Q: The target is an immunoglobulin super DCC subclass member from Perkinsus olseni: MYFFVNALVIALVAANNACNDVDKNTINGQLFPGYLWHCSKDALLAPKKLIPKCLEEGCGLTDKCAQCFGDFGQCGLSCVEQCLVKPSDPACKACMDKNNCNAPLLTCTGLSQIMPAPTKVSMQCK

The starting antibody Fv is: VH: QVQLVQSGAEVKKPGASVKVSCKAFGYTLTDGSLHWVRQAPGQGLEWVGWILTVYGNANYAQKFQGRVTMTRDTSISTAYMELSRLRSDDTAVYYCARFSEDEVAFDIWGQGTMVTVSS VL: DIQMTQSPSSVSASVGDRVTIACRASESTSYLLNWYQQRPGKAPQLLIYAADSLHSGVPSRFSGSGSGTDFTLTINSLQPEDFATYYCQQFSGLLFTFGGGTKLEIK

Here is the predicted structure of the unmutated complex.
């Protein structure tokens, strides 16, 4: 993938398969997409730094795994208009795909597919 | 060099409005958020609100809700704060401040704009 | 909303002294606490971020510590130019709060 060539030039952003089995179990939980939405709203002013802290504290994710979602949220700032109020809107997915936010998330986390878009904010991760 | 340069001092009567400008130099205004903080004479710092400059949505402290509007014009690298229905206890120095995404703190401050509200 | 309590509200100290200023949050958050210095007639300046990290150009005699609800700013070997008011700052839920300030007077 051409992302790996660009990531190798930058080097410091190329995390790969950073989520362990416990992290992945938490991410695949029913409440995680809604909690990530909560973290994304709350961390709007500094997603790269603040989303990981929200997920570490609320979900118990490991730091390198949580940072994948910080990068995802930072990328998603280009799609705030489409995604912030209704992440399940097809316009949100279209914008995130156009900005190539989803594929780097899968590479970083080691997930086989992205989480389903939430329809409801959750104040709890588990 | 990165700096924020604010408009000059204002004297207003009660009931009027004031609009303070904050022009960014040396960085892209749409990087992060811009905050407004005021300080009445002899008092501490009081947060007024922020604007997320990339798309212009804002959030205000409860005390100012309904009286403050924060905007920006990215074409001239300038943010604005407008405070309406002024009263004497709005007399303060008004600062704009950049919120650094890396430090998660106010790393650059404007010089301040004195707004005096008197009859 | 998080309420921040700073203590003391003022302190007098001599050049060379060690001064400690406290900041207490009404509840614990995962977000970072910052310290600002404001010299008379000047805008505030960032001093410490993330509780314990020095902003670029800040002398090493300044240090920060703490976590949860209790934080401190320490000035080792106080200098005449450290005469200023010091503010802590934190945020939660996109709302920002400053402490009431601590005025440091140099004798």
């Amino acid at each position: 993938m051409y992302f790996f060539v660009n990531a190798l030039v930058i080097a410091l952003v190329a995390a790969n398969n950073a989520c362990n089995d416990v992290d992945k179990n938490t991410i695949n939980g029913q409440l995680f997409p809604g909690y990530l939405w909560h973290c994304s709203k709350d961390a709007l002013l500094a997603p790269k730094k603040l989303i990981p802290k929200c997920l570490e504290e609320g979900c118990g994710l490991t730091d390198k795994c949580a940072q994948c979602f910080g990068d995802f949220g930072q990328c998603g700032l280009s799609c705030v208009e489409q995604c912030l109020v209704k992440p399940s809107d097809p316009a949100c997915k279209a914008c995130m795909d156009k900005n190539n936010c989803n594929a780097p998330l899968l590479t970083c986390t080691g997930l086989s597919q992205i989480m389903p878009a939430p329809t409801k904010v959750s104040m709890q991760c588990k | 060099q990165v700096q924020l340069v604010q408009s000059g001092a204002e004297v207003k009567k009660p009931g009027a409005s004031v609009k303070v400008s904050c022009k960014a130099f040396g960085y892209t205004l749409t990087d992060g958020s811009l905050h407004w903080v005021r300080q009445a004479p002899g008092q501490g710092l009081e947060w007024v609100g922020w604007i997320l400059t990339v798309y212009g949505n804002a959030n205000y402290a409860q005390k100012f809700q309904g009286r403050v509007t924060m905007t920006r014009d990215t074409s001239i690298s300038t943010a604005y704060m407008e405070l309406s229905r002024l009263r004497s206890d709005d007399t303060a120095v008004y600062y704009c401040a950049r919120f650094s995404e890396d430090e998660v703190a106010f790393d650059i401050w404007g010089q301040g704009t004195m707004v005096t509200v008197s009859s | 909303d998080i309420q921040m309590t700073q203590s003391p509200s003022s302190v007098s100290a001599s050049v060379g002294d060690r001064v400690t200023i406290a900041c207490r949050a009404s509840e614990s958050t995962s977000y970072l606490l910052n310290w600002y210095q404001q010299r008379p007639g000047k805008a505030p300046q960032l001093l410490i971020y993330a509780a314990d990290s020095l902003h670029s150009g800040v002398p090493s005699r300044f240090s920060g510590s703490g976590s949860g609800t209790d934080f401190t700013l320490t000035i080792n070997s106080l200098q005449p130019e450290d005469f200023a008011t010091y503010y802590c700052q934190q945020f939660s839920g996109l709302l920002f709060t400053f402490g009431g300030g601590t005025k440091l007077e140099i004798k």

A: All the structures and binding outcomes discussed here come from computation, and none from measurement.

Q: Numbering each chain sequentially, what does S to I at position 33 of VH do?

A: It brings a large predicted loss. VH S33, in CDR-H1, rests against target L45, and with isoleucine the complex cannot be modelled reliably. The space beside that leucine may be too tight for a bigger side chain.

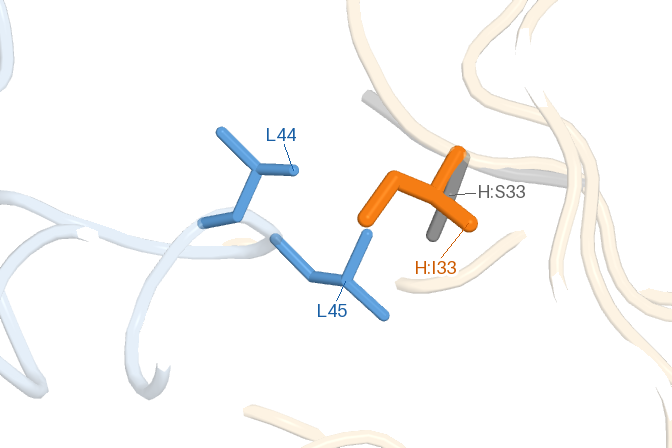
S to I at VH position 33 is overlaid on the parent's pose, with the old side chain gray, the new one orange, and target L44 and L45 blue. Only one of the repeated predictions is pictured each time, with dashes for its possible hydrogen bonds; the description keeps to bonds found in a majority of the models.

Q: What about L to N at position 52 of VH?

A: The variant underperforms the parent in silico by a wide margin. VH L52, in CDR-H2, only grazes target L45, yet asparagine leaves no dependable binding pose. A polar amide probably suits this hydrophobic patch poorly.

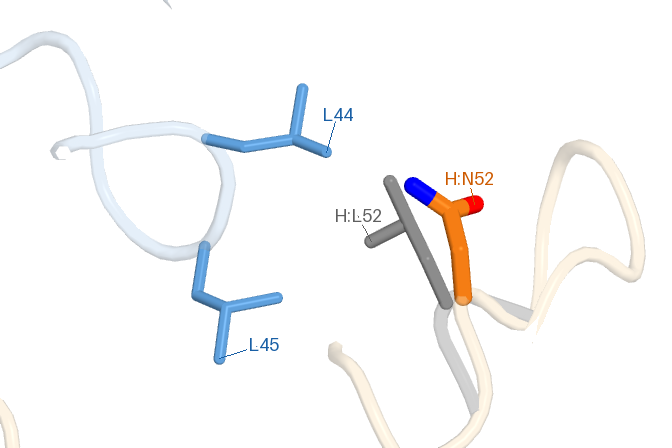
L to N at VH position 52 is overlaid on the parent's pose beside target L44 and L45.

Q: How does G to L at position 93 of VL fare?

A: The predicted loss is large. VL G93, in CDR-L3, brushes target D42, whereas leucine presses against it and hydrogen-bonds to it through the backbone. These added contacts don't explain the loss, though hydrophobic bulk beside a charged aspartate could be costly.

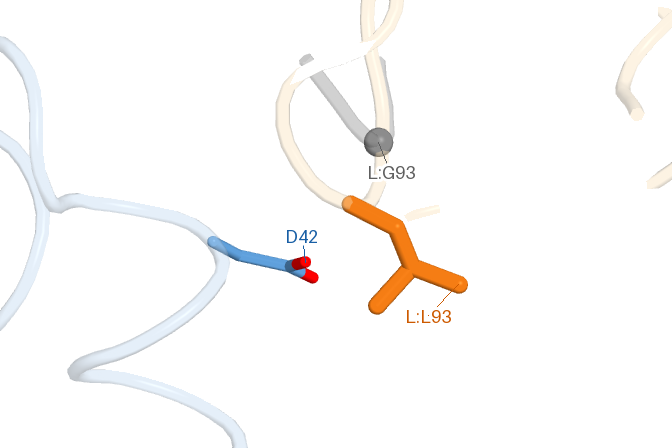
G to L at VL position 93 appears with target D42.

Q: And S to R at position 33 of VH?

A: It underperforms heavily in silico, so the starting design remains the parent. Serine's contact with target L45 gives way to an uncertain pose. Arginine is long and charged, presumably an awkward match for a snug site against a leucine.

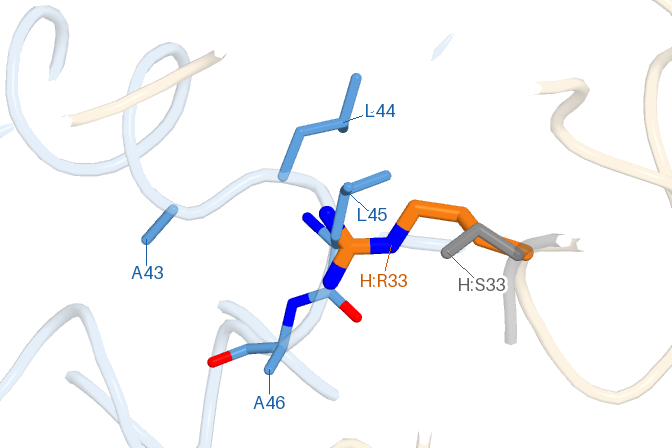
S to R at VH position 33 is superimposed on the parent's pose near target A43, L44, L45 and A46.

Q: What comes of S to I at position 30 of VL?

A: A predicted gain, which makes this the parent. VL S30, in CDR-L1, touches and hydrogen-bonds to target E57. Isoleucine gives up that bond but lies against K53, C54 and E57 on a target helix. Broader nonpolar packing seems worth more here than the hydroxyl's bond.

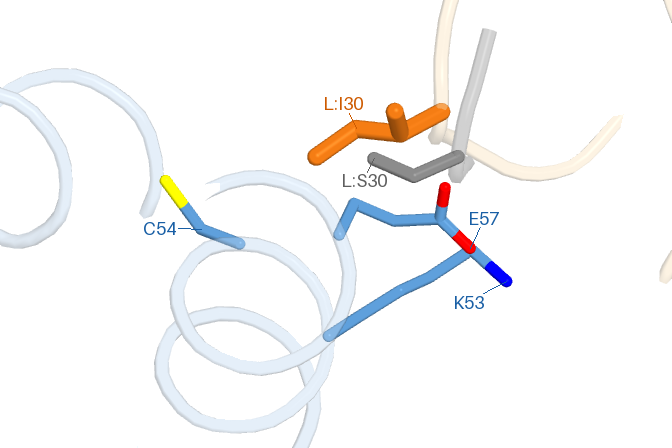
S to I at VL position 30 is shown with target K53, C54 and E57.

Q: The next round has L to P at position 32 of VL. What happens?

A: It outperforms the parent in silico and is kept. This CDR-L1 residue trades a faint contact with target K53 for an equally faint one with target L50, while VH L52 settles against target L44. Proline restricts the backbone, so the benefit may come from loop shape.

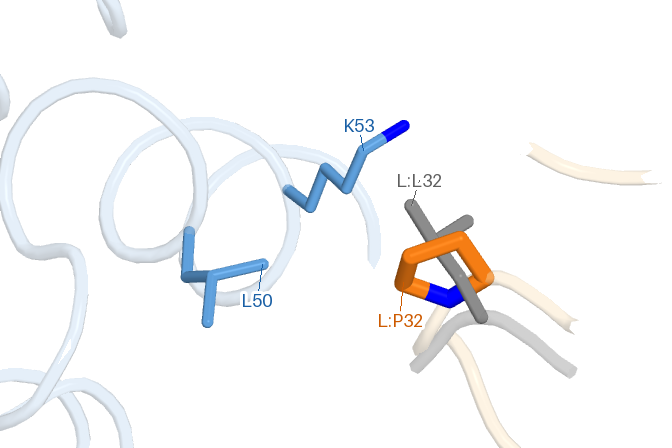
L to P at VL position 32 appears beside target L50 and K53.

Q: What about N to L at position 57 with A to T at position 58, both in VH?

A: Together they give a predicted gain, and both carry forward. In CDR-H2, VH N57 skims target L44, and leucine skims target L84 as well. VH position 58 has no lasting target contact before or after. Nearby, VH Y55 gains hydrogen bonds to the target backbone at L77 and S78. The loop may sit better, but neither replacement can be credited alone.

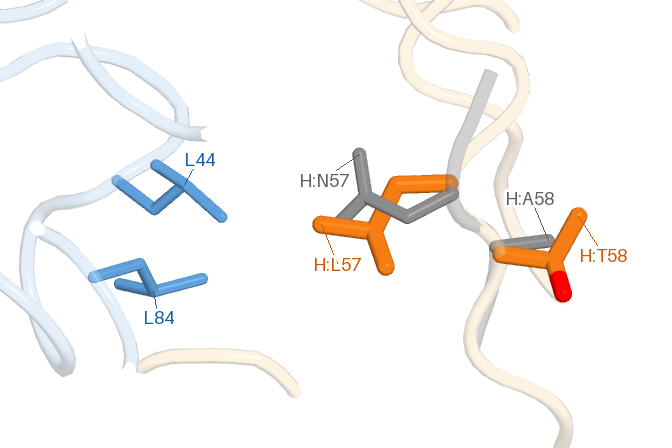
N to L at VH position 57 and A to T at VH position 58 are shown with target L44 and L84.

Q: How about F to V at position 99 of VH, plus G to Y at position 93 of VL?

A: That pair produces a large predicted loss and is dropped. VH F99, in CDR-H3, leans on target L45, a contact valine fails to keep. VL Y93 reaches target H38, D42 and M123, with a backbone hydrogen bond to D42. Elsewhere, VH Y55 shifts its packing from target E81 to L77 and S78, and VL I30 leaves target K53. Uncovering target L45, crowding CDR-L3, or both could be responsible.

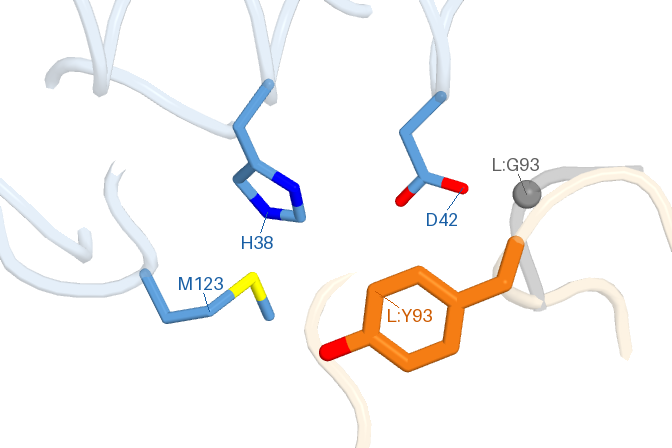
G to Y at VL position 93 is drawn with target H38, D42 and M123.

Q: And L to V at position 57 of VH, with L to K at position 94 of VL?

A: This variant underperforms in silico, so the parent stands. Valine loses the light contacts with target L44 and L84. VL L94, in CDR-L3, grazes target K41, D42, L44 and L45, while lysine grazes only K41, a like charge. Both replacements withdraw from target L44, a plausible cause, though their effects can't be separated.

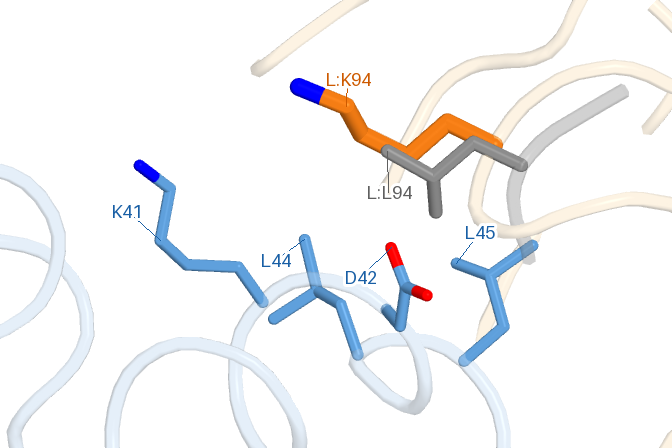
L to K at VL position 94 appears with target K41, D42, L44 and L45.

Q: What does L to M at position 52 of VH do?

A: The prediction is essentially unchanged, and leucine stays. Either side chain nestles against target L44. Taken with the asparagine result, this suggests that hydrophobic character matters more here than exact shape.

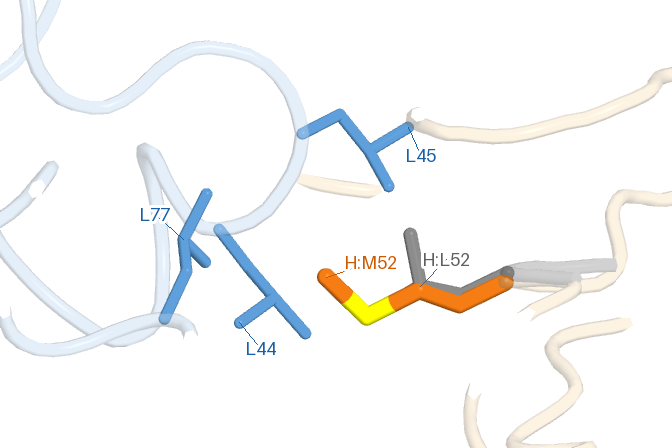
L to M at VH position 52 is shown near target L44, L45 and L77.

Q: What follows from S to T at position 33 and D to S at position 102, both in VH?

A: A large predicted loss, and neither is kept. Threonine still meets target L45, and VH position 102, in CDR-H3, still brushes target K49, but VH L52 comes away from target L44. Threonine's extra methyl may crowd the site, consistent with the isoleucine and arginine rounds. Removing a negative charge near the target lysine could also contribute.

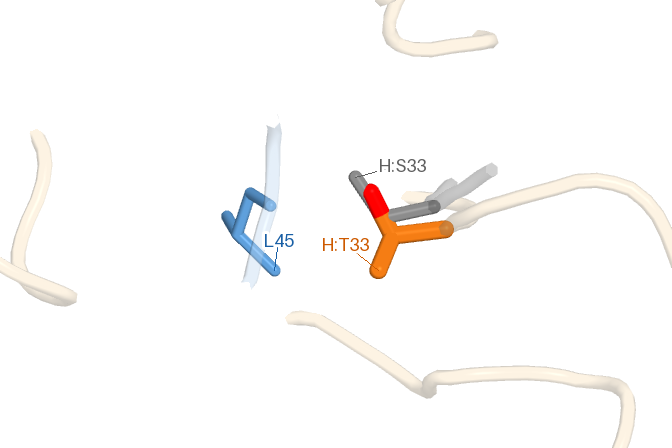
S to T at VH position 33 is drawn beside target L45.

Q: How does F to G at position 91 of VL turn out?

A: In silico it outperforms the parent and takes its place. VL F91, in CDR-L3, lies against target L50, while glycine has no persistent target contact. However, VH V104 gains packing against target A46, and the VL G93 backbone hydrogen-bonds to target D42. VL Y31 switches its hydrogen bond with that aspartate to the target backbone, and VL I30 loses target E57. Removing the ring perhaps lets the surrounding loops fit more closely.

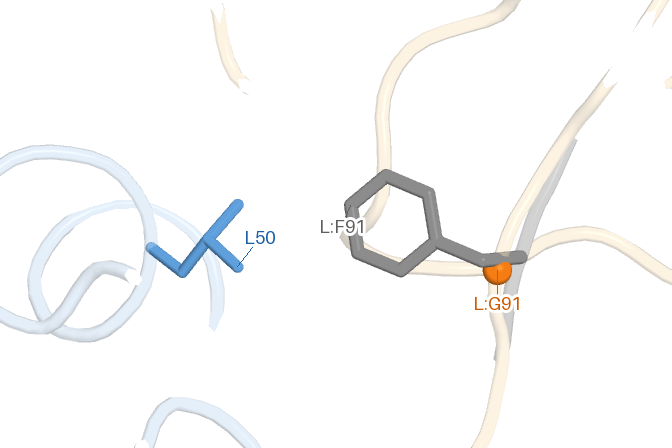
F to G at VL position 91 appears with target L50.

Q: And G to N at position 93 of VL?

A: It comes out about level in silico, so glycine remains. Both residues hydrogen-bond to target D42 through their backbone, which needs no side chain. Asparagine may be easier to accommodate than leucine or tyrosine because it is compact and polar, although those were tried in different parents.

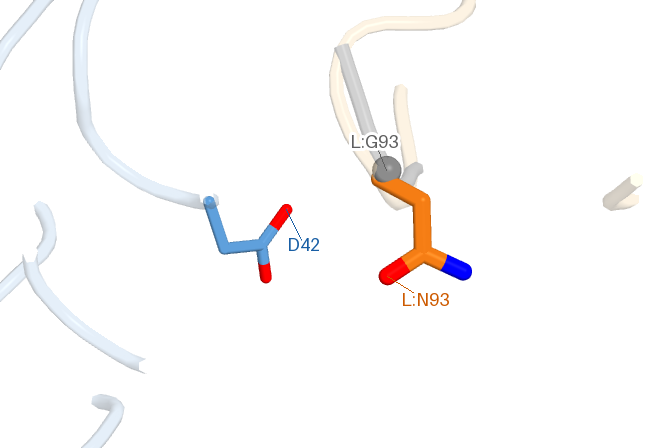
G to N at VL position 93 is shown beside target D42.

Q: What about E to N at position 101 of VH, with L to K at position 94 of VL?

A: The result is a predicted loss, and the parent is retained. VH E101, in CDR-H3, hydrogen-bonds to target Q74, whereas asparagine merely skims target L45, A46, K49 and Q74. VL L94 by now rests on target L44, and lysine loses that contact. VL I30 picks up target A43. Either lost interaction could matter, since neither replacement is tried alone.

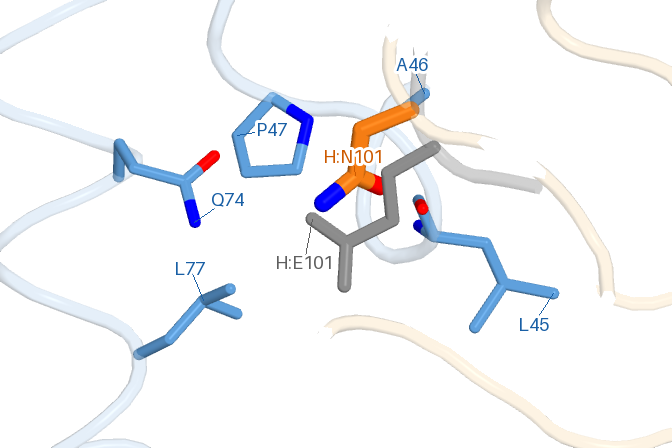
E to N at VH position 101 is drawn with target L45, A46, P47, Q74 and L77.

Q: Which design is best overall?

A: The parent that emerges from F to G at VL position 91: VH: QVQLVQSGAEVKKPGASVKVSCKAFGYTLTDGSLHWVRQAPGQGLEWVGWILTVYGLTNYAQKFQGRVTMTRDTSISTAYMELSRLRSDDTAVYYCARFSEDEVAFDIWGQGTMVTVSS VL: DIQMTQSPSSVSASVGDRVTIACRASESTIYPLNWYQQRPGKAPQLLIYAADSLHSGVPSRFSGSGSGTDFTLTINSLQPEDFATYYCQQGSGLLFTFGGGTKLEIK

It also carries VL I30, VL P32, VH L57 and VH T58. Its predicted gain over the starting design is large, and its interface is modelled with confidence.

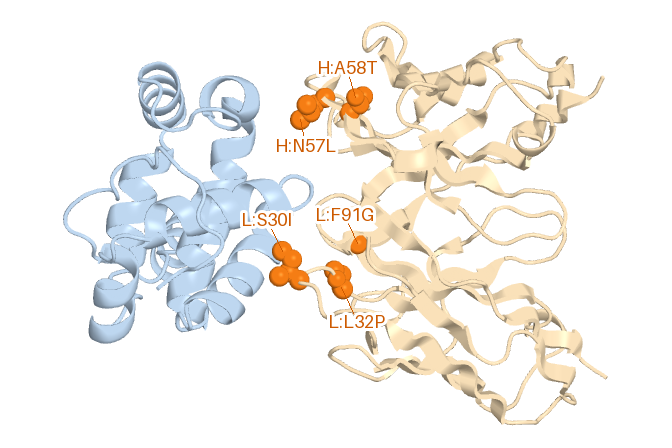
The whole final complex shows the target in pale blue and the binder in pale orange, with side chains that differ from the start as orange spheres.

Q: So what does this target want from a binder?

A: The predictions favor hydrophobic cover for the target's loop leucines. Target L45 is met by the aromatics VH W50, VH F99 and VL F96, along with the small VH S33, while target L44 takes the aliphatic VH L52 and VL L94. Nonpolar packing continues with VH V104 on target A46, K49 and L50, and VL I30 on target L50, K53 and C54.

Modelled hydrogen bonds complete the interface. VH Y55 reaches the target backbone at L77 and S78, VH E101 engages target Q74, and VL Y31 and the VL G93 backbone hold target D42. Proline at VL 32, glycine at VL 91 and the VH L57 and T58 pair are also favored, probably for how they seat the loops.

The predictions argue against enlarging VH S33, making VH L52 polar, or putting hydrophobic bulk at VL 93. Less certainly, because the evidence comes from paired replacements, they discourage shrinking VH F99 or VH L57, giving up VH E101, and placing lysine at VL 94.